# Side-chain swaps in a minibinder for a Vibrio methyltransferase

The target was a putative pseudouridine methyltransferase from Vibrio atlanticus.

Target sequence: MRSFVLRARAAPTESKLILEGVGQDAHTEILAHTLMNTIFVAQSHRENVTVHLVLESTKDFSRTITFDSNEITNIGGFHESALLSAVVRAVDASQGMIKEQTRQVEPGITVRTMSFEKLVKELAEDHQLYMMDKKGDFIRDAEIAENPCFLLTDHIPMPKKSYNSLKRLGTEKISLGPNMLFASQCVVLINNELDVRGF

Starting minibinder: SDEDEEDEKIYNDILKYIEDGSVTYDELKEKYGEDNDIIIDFAKWALFNMGIKKAIKLVRDYFFYDEDDDDRR

A model of the two together, with the target as the first chain:
């Protein structure tokens, strides 16, 4: 079992703005690229993978969209436009929700009005959290727990207080090498190491 | 608090780097890099990619983000 959280600080919670952000400053294609590189391999898909996309550029509530690779029956394709359309459907289904509600969008796709902070507190109860840090243990040498959850950001770093809060939750640091990488690059390296180890 | 005063000091030095280079990247890394390398390197990246105004806004948000605002979300 492996879980991933993308904290997408620049990603809006409106379908039109998500589509307009592709190839722009908001970098909303990262949502699709993270799904692609986490769930899919060539001509197949991974089982036992959960992806949480937390879209934070909003005036009301963050949207946490959860993708469960074991329950998804028709995401629409492995390509960027299909995966981004799945995100758009979840965002559209989330309109009118009040704080901390949950809706099933489709099999294996759930949307919640839930902040990143509340999500990671929930996950920490039964997952070992990992965050990317150049000063962490290099992933090839690191001991990785049986139910790991890897925390990623888009191109905007988390607030300083978020890093302190994650440390208090027992989050461990993992290095993927000397450079800070985009989330889509991170998930490729993490999944490859876990695949080799038989996770 | 002392932590808030230190954060304000670091923020102001990063602003000098972003706005006119009166504090250099190397000076920031030497003085603050042990605990603040993420935001110093981000400031350099944001200046290169987004310009002065956006870089300042994002650096300010890093240091002074209100956790209570997150709970509203």
């Amino acid at each position: 079992m492996r879980s991933f959280v993308l904290r997408a600080r620049a990603a809006p919670t409106e379908s039109k703005l998500i589509l307009e952000g592709v190839g722009q400053d908001a970098h909303t294609e990262i949502l699709a690229h993270t799904l692609m590189n986490t769930i899919f391999v060539a001509q197949s898909h991974r089982e036992n993978v959960t992806v949480h996309l937390v879209l934070e550029s909003t005036k009301d509530f963050s949207r946490t969209i959860t993708f469960d690779s074991n329950e998804i029956t028709n995401i629409g394709g492995f390509h960027e436009s299909a995966l981004l359309s799945a995100v758009v459907r979840a965002v559209d289904a989330s309109q009118g929700m009040i704080k901390e509600q949950t809706r099933q969008v489709e099999p294996g796709i759930t949307v919640r009005t839930m902040s990143f902070e509340k999500l990671v507190k929930e996950l920490a109860e039964d997952h070992q959290l990992y965050m990317m840090d150049k000063k962490g243990d290099f992933i090839r040498d690191a001991e990785i727990a049986e139910n790991p959850c890897f925390l990623l950001t888009d191109h905007i770093p988390m607030p300083k207080k978020s890093y302190n809060s994650l440390k208090r939750l027992g989050t461990e640091k993992i290095s993927l090498g000397p450079n800070m990488l985009f989330a889509s690059q991170c998930v490729v390296l993490i999944n490859n190491e876990l695949d080799v180890r038989g996770f | 608090s002392d932590e808030d005063e230190e954060d304000e000091k670091i923020y102001n030095d990063i602003l000098k780097y972003i706005e006119d280079g009166s504090v250099t990247y190397d000076e920031l890394k030497e003085k603050y890099g042990e605990d603040n390398d993420i935001i110093i390197d981000f400031a350099k990246w944001a200046l290169f990619n987004m310009g002065i105004k956006k870089a300042i806004k994002l650096v300010r948000d890093y240091f002074f983000y209100d956790e209570d605002d997150d709970d509203r979300r």

All structures and binding outcomes here were predicted by a computer model, not measured.

## Binder helix 2 and the C-terminal tail

The first candidate swapped binder Phe42 to Met and probably ranked lower than the start, which remained the working design. Both side chains lay against target Pro157, but the binder lost contacts with target His155 and Ile156. A flat ring may have suited this loop better than a flexible chain.

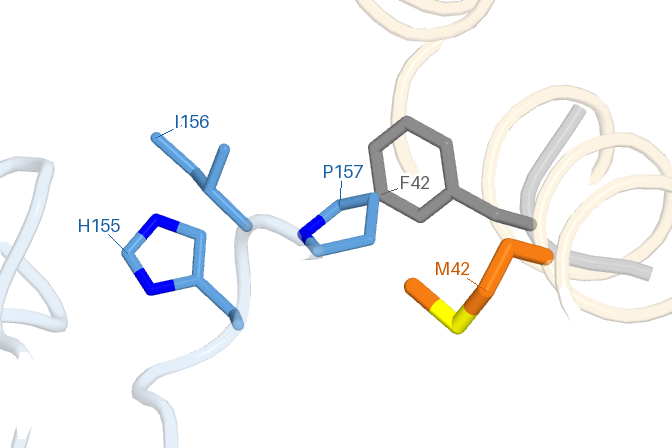
Phe42 to Met, with the old side chain gray, the new one orange, and target His155, Ile156 and Pro157 blue. Throughout, dashed lines are the polar contacts of just the one model drawn; the text follows the consensus of the predictions, so the two can differ.

With Lys29 to Glu, Asp35 to Glu, Phe42 to Tyr and Lys44 to Glu together, predicted affinity rose, and this became the working design. Position 29, previously unengaged, formed salt bridges with target Lys134 and Lys135. Tyr42 kept target Pro157, reached His155 and Met180, and hydrogen-bonded to Thr153 and the Asp154 backbone. Binder positions 35 and 44 made no lasting contact, so Glu29 and Tyr42 were the likelier contributors, though neither was isolated.

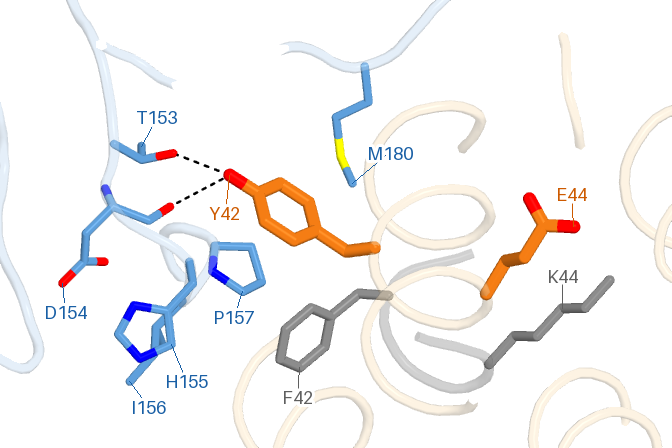
Phe42 to Tyr and Lys44 to Glu, with target Thr153 through Pro157 and Met180.

Swapping Arg72 to Asn left the ranking about level and was not kept. Arginine had hydrogen-bonded to the backbone of target Glu56 and Thr58, whereas asparagine only grazed the surface, suggesting that those bonds were dispensable.

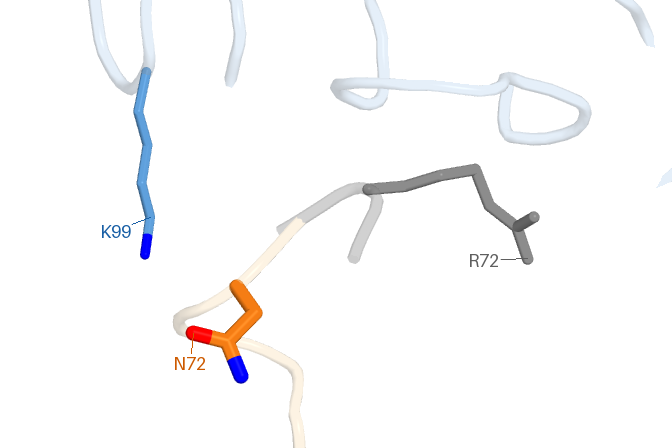
Arg72 to Asn near target Lys99, with the old binder laid onto the new pose.

Predicted affinity fell sharply with Ile38 to Asp. Isoleucine had rested against target Asp133 and Tyr163; aspartate lost both, and the binder shifted. Placing a carboxylate near an acid and an aromatic ring plausibly traded nonpolar packing for repulsion.

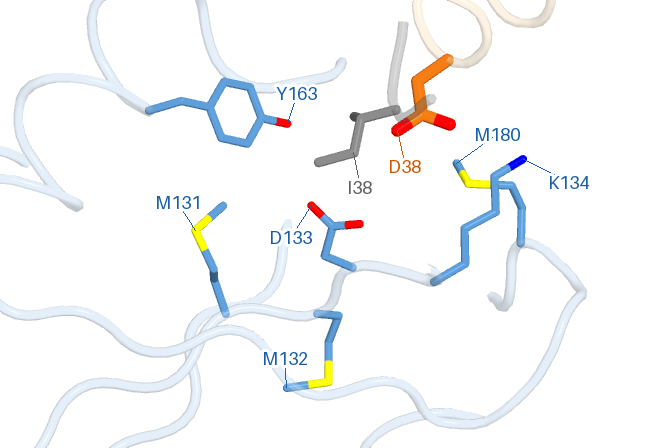
Ile38 to Asp, with target Asp133, Lys134, Tyr163 and Met180.

A candidate combining Ile38 to Asp, Phe63 to Tyr, Glu67 to Asp and Arg72 to Asp ranked far lower. The model could not place it reliably, so its contacts offered no explanation. Asp38, already costly alone, may have been enough.

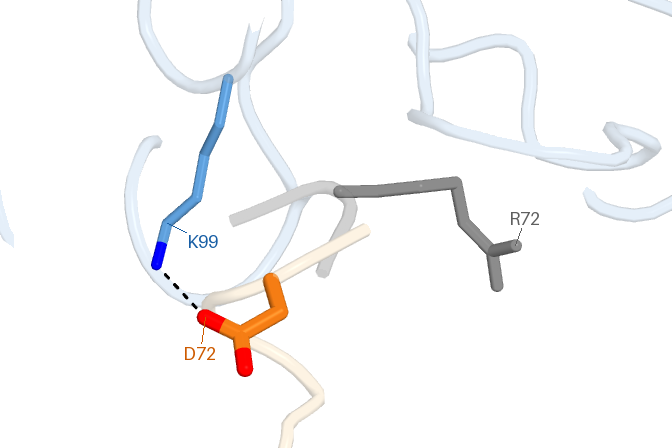
Arg72 to Asp near target Lys99, with the old binder superimposed on the new pose.

At the binder's C-terminus, Arg73 to Tyr was expected to hurt. Arginine had only brushed the target, while tyrosine settled among target Phe61, Lys99 and Ser115 and hydrogen-bonded to Glu100 and Lys118. These gains did not explain the result, although binder Arg72 also moved near the like-charged target Arg7.

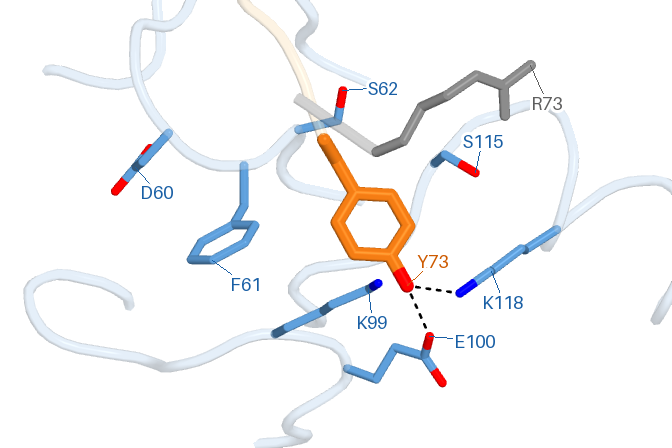
Arg73 to Tyr, with target Phe61, Lys99, Glu100, Ser115 and Lys118.

## Binder helix 3 beside target Pro157

Leu58 to Phe probably lowered predicted affinity. The ring kept leucine's contact with target Pro157 and added Ile156, but binder Tyr42 lost its hydrogen bonds to target Thr153 and Asp154. The extra bulk may have disturbed the neighbouring fit.

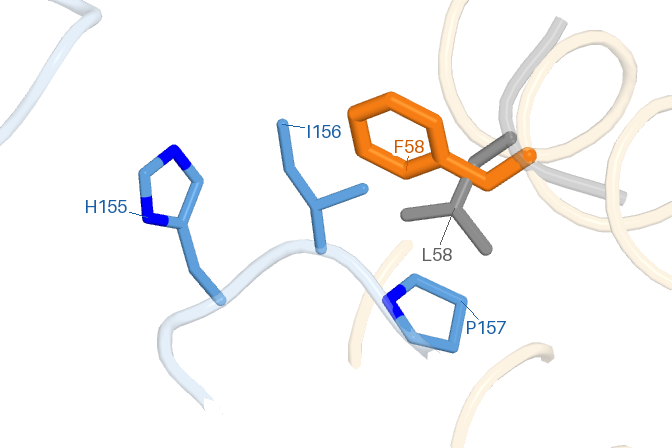
Leu58 to Phe, with target His155, Ile156 and Pro157.

Leu58 to Met ranked about the same as the working design, which retained leucine. Methionine likewise touched target Pro157, suggesting that a flexible nonpolar chain of similar size could do the same job.

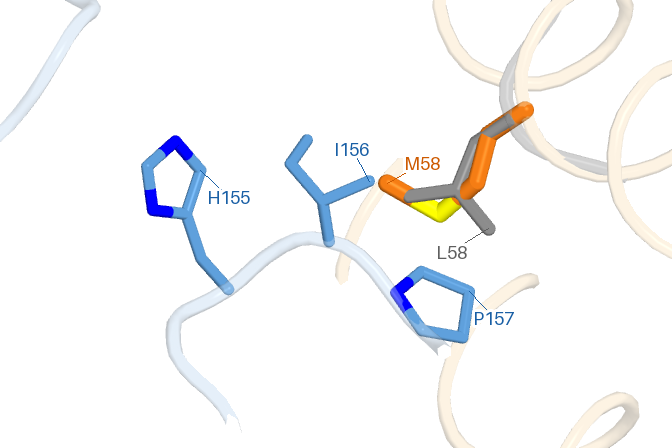
Leu58 to Met, with target His155, Ile156 and Pro157.

## Around target Asp133, Lys134 and Lys135

By the model, Asp37 to Tyr probably made binding less likely. Tyrosine removed a negative charge beside target Asp133, hydrogen-bonded to that residue and Lys173, and stayed against Lys135. However, binder Glu29 lost its bridge to target Lys135 and binder Ile38 left target Asp133, perhaps outweighing the local gain.

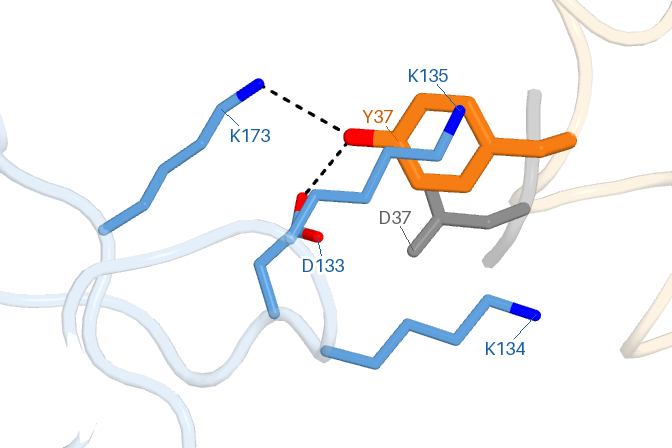
Asp37 to Tyr, with target Asp133, Lys134, Lys135 and Lys173.

Glu29 to Tyr, Glu30 to Lys, Asp37 to Glu and Arg72 to Asp together brought a steep fall in predicted affinity. The bridges to target Lys134 and Lys135 passed from binder position 29 to Glu37, Asp72 paired with target Lys99, and position 30 stayed unengaged. The pose shifted, and binder Asp41 lost its bridge to target Lys134. No single swap could be blamed.

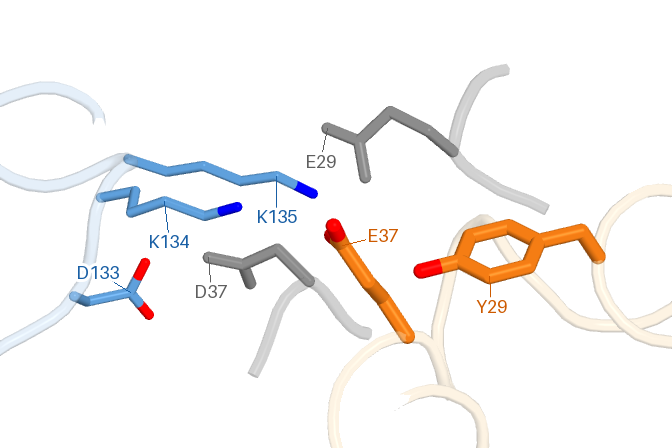
Asp37 to Glu and Glu29 to Tyr, with target Asp133, Lys134 and Lys135.

The candidate carrying Ile14 to Leu, Glu29 to Lys, Glu35 to Asp and Tyr42 to Phe probably ranked lower. In a shifted pose, position 29 lost its salt bridges, and Phe42, lacking a hydroxyl, made no hydrogen bonds to target Thr153 or Asp154. Binder positions 14 and 35 had no steady partners. This fitted a role for Glu29, Tyr42 or both, without separating them.

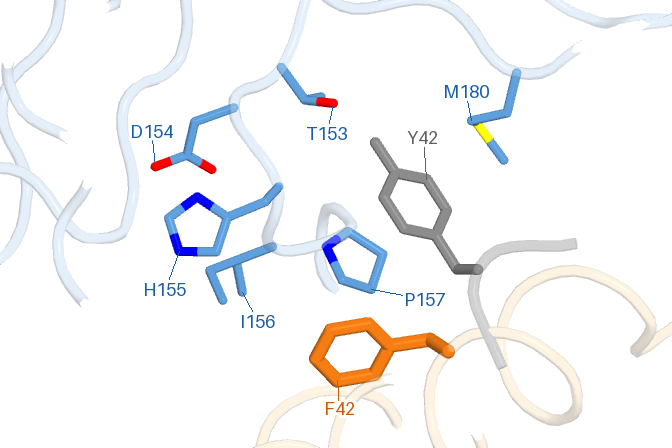
Tyr42 to Phe, with target Thr153 through Pro157 and Met180.

Combining Glu3 to Asp, Glu6 to Asp, Asp37 to Glu and Arg72 to Asp was expected to hurt. Asp3 hydrogen-bonded to target Asn164 and Glu37 bridged to target Lys134, while Asp6 and Asp72 made little or no contact. The binder moved, breaking the bridge from its Glu29 to target Lys135 and the bonds from its Tyr42 to target Thr153 and Asp154. The cause remained unresolved.

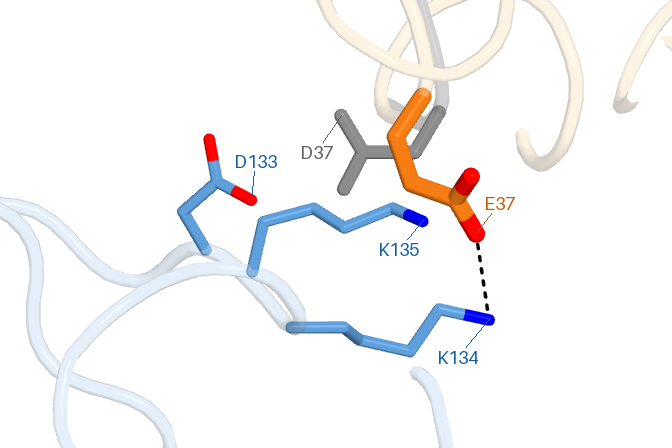
Asp37 to Glu, with target Asp133, Lys134 and Lys135.

Ile38 to Phe left predicted affinity essentially unchanged and was not carried forward. The ring gave up target Asp133, kept Tyr163 and reached Pro157 and Met180. Set beside the aspartate result, this suggested that nonpolar character mattered more here than exact shape.

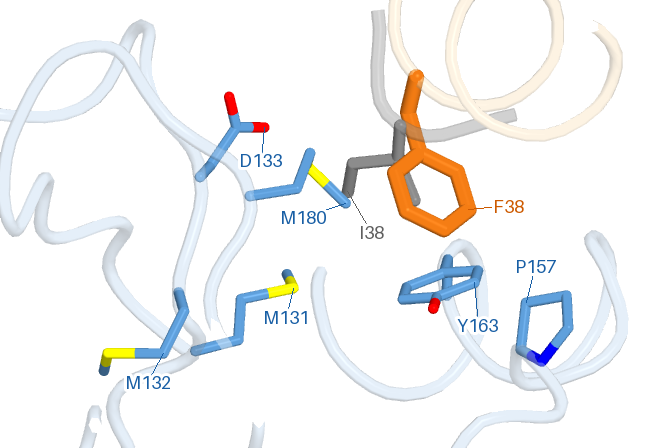
Ile38 to Phe, with target Asp133, Pro157, Tyr163 and Met180.

## Target Pro157 to Arg168 and the flanking surfaces

With Tyr62 to Gln in helix 3, the candidate ranked higher and became the working design. Tyrosine had leaned on target Pro159, Lys160 and Tyr163. Glutamine kept the backbone bond to target Lys160 and added hydrogen bonds to Arg9 and the backbones of Pro157 and Met158. The pose shifted: binder Glu3 bridged to target Arg168 and binder Asp7 bonded to target Asn164, while binder Tyr42 lost its bonds to target Thr153 and Asp154. The slimmer amide may have helped both directly and by letting helix 1 engage.

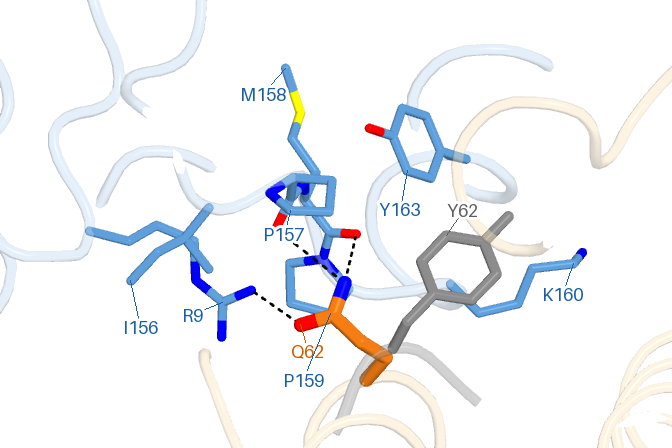
Tyr62 to Gln, with target Arg9, Ile156 through Lys160, and Tyr163.

Gly33 to Trp, Phe63 to Tyr, Glu67 to Asn and Asp70 to Trp made binding far less likely, by the model. Trp33 met target Lys135, Tyr63 stayed on Lys160, Asn67 stayed on Glu117, and Trp70 spread from Phe61 across a broad target patch. Meanwhile, binder Asp7 lost its bond to target Asn164 and binder Glu29 its bridge to target Lys135. The added bulk may have come at the expense of established contacts.

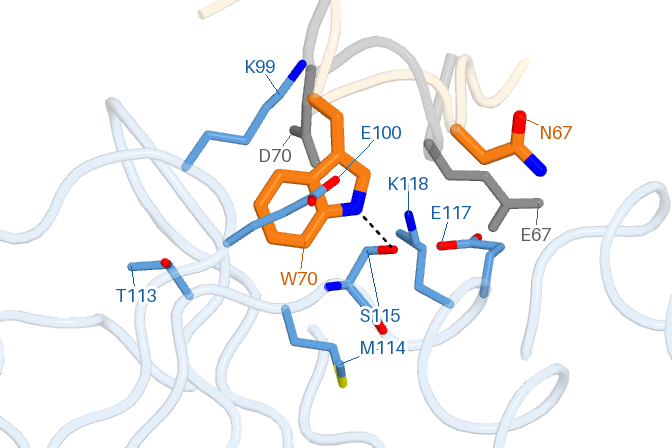
Asp70 to Trp and Glu67 to Asn, with target Lys99, Glu100, Ser115, Glu117 and Lys118.

In helix 2, Ile39 to Gln lowered predicted affinity. Isoleucine had touched target Lys160 and Tyr163, but glutamine kept only Lys160. A polar amide was presumably a poorer partner for the aromatic ring.

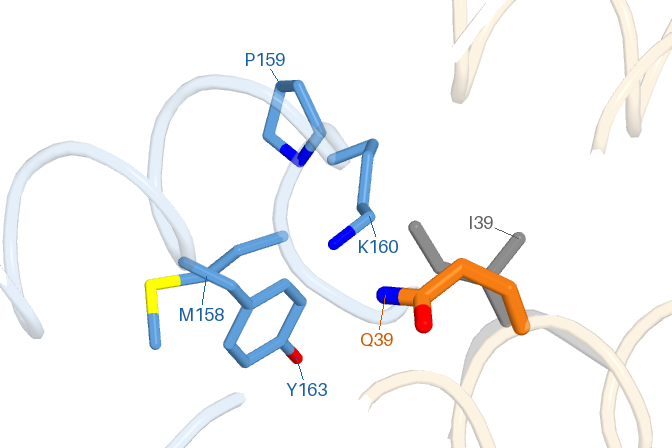
Ile39 to Gln, with target Met158, Pro159, Lys160 and Tyr163.

A candidate with Asn36 to Asp, Asp37 to Glu, Lys54 to Asn and Glu67 to Asp ranked much lower. Asp36 gained a salt bridge to target Lys160, Glu37 to target Lys134 and Lys135, and Asp67 to target Arg7; position 54 remained unengaged. However, Asp67 also sat near target Glu56 and Glu117, and binder Glu35 lost its bridge to target Lys167. Repulsion and displaced pairings may have contributed, but the contacts did not clearly explain so large a drop.

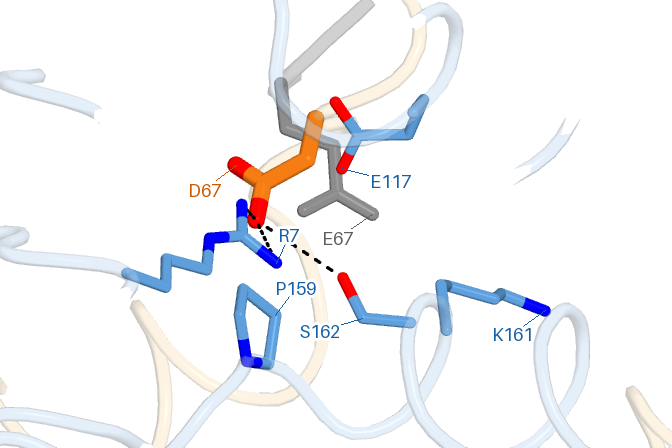
Glu67 to Asp, with target Arg7, Glu117, Pro159, Lys161 and Ser162.

Glu3 to Lys, in helix 1, was expected to hurt greatly. Glutamate had lain against target Asn164 and paired with Arg168. Lysine lost both and sat near target Lys167 in an altered pose, consistent with this basic helix favoring an acidic partner.

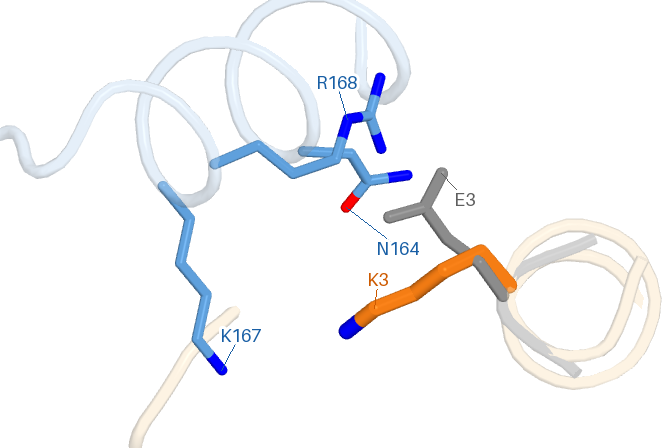
Glu3 to Lys, with target Asn164, Lys167 and Arg168.

Ile39 to Leu raised predicted affinity and entered the working design. Leucine kept target Lys160 and Tyr163 and also reached Pro157. Branching one carbon farther from the backbone may have filled this nonpolar site better, even though binder Gln62 lost its bonds to the backbones of target Pro157 and Met158.

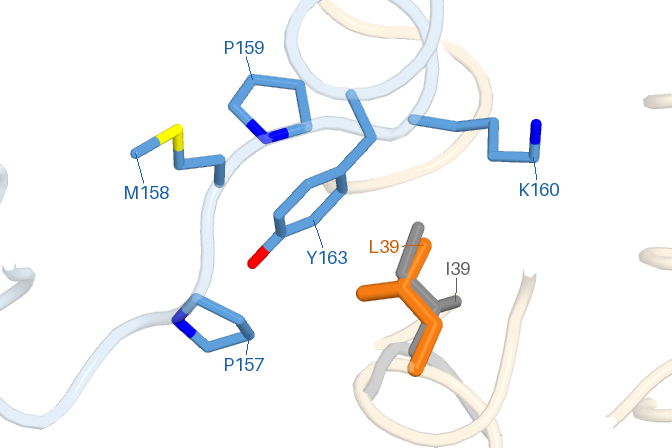
Ile39 to Leu, with target Pro157 through Lys160 and Tyr163.

## The whole interface

The best design overall ranked far higher than the start. It carried Lys29 to Glu, Asp35 to Glu, Ile39 to Leu, Phe42 to Tyr, Lys44 to Glu and Tyr62 to Gln.

Final sequence: SDEDEEDEKIYNDILKYIEDGSVTYDELEEKYGEENDILIDYAEWALFNMGIKKAIKLVRDQFFYDEDDDDRR

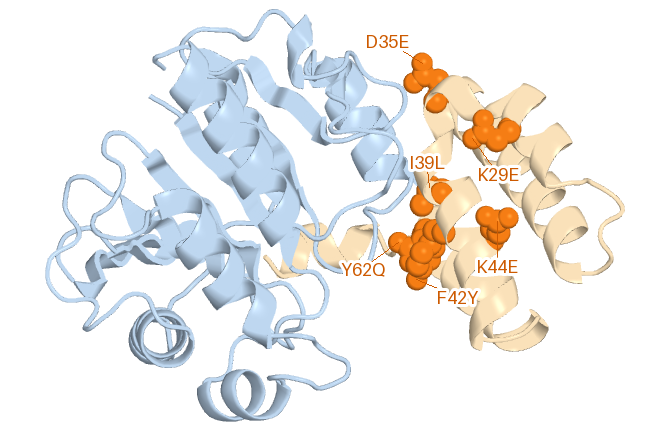
The final complex, with the target pale blue, the binder pale orange, and side chains that differ from the start as orange spheres.

The predictions favored a nonpolar centre against target Pro157 and Tyr163: leucine at binder position 39, isoleucine or phenylalanine at 38, and probably an aromatic ring at 42. Beside it, they preferred glutamine to tyrosine at 62, where it bonded to target Arg9 and the Lys160 backbone.

Around that centre, they favored binder acids facing the target's basic residues: Glu3 with Arg168, Asp7 with Lys160, Glu29 with Lys135, Glu35 with Lys167 and Lys173, and Asp41 with Lys134. Of these, only Glu3 was tested alone.

The predictions argued against aspartate at binder position 38, glutamine at 39, lysine at 3, tyrosine at 73, and probably large rings at 37 and 58. Glu37 and Asp72 appeared only in lower-ranked combinations, so their own effects stayed uncertain. Extra contacts, especially from the binder's tail, were not in themselves a sign of higher predicted affinity.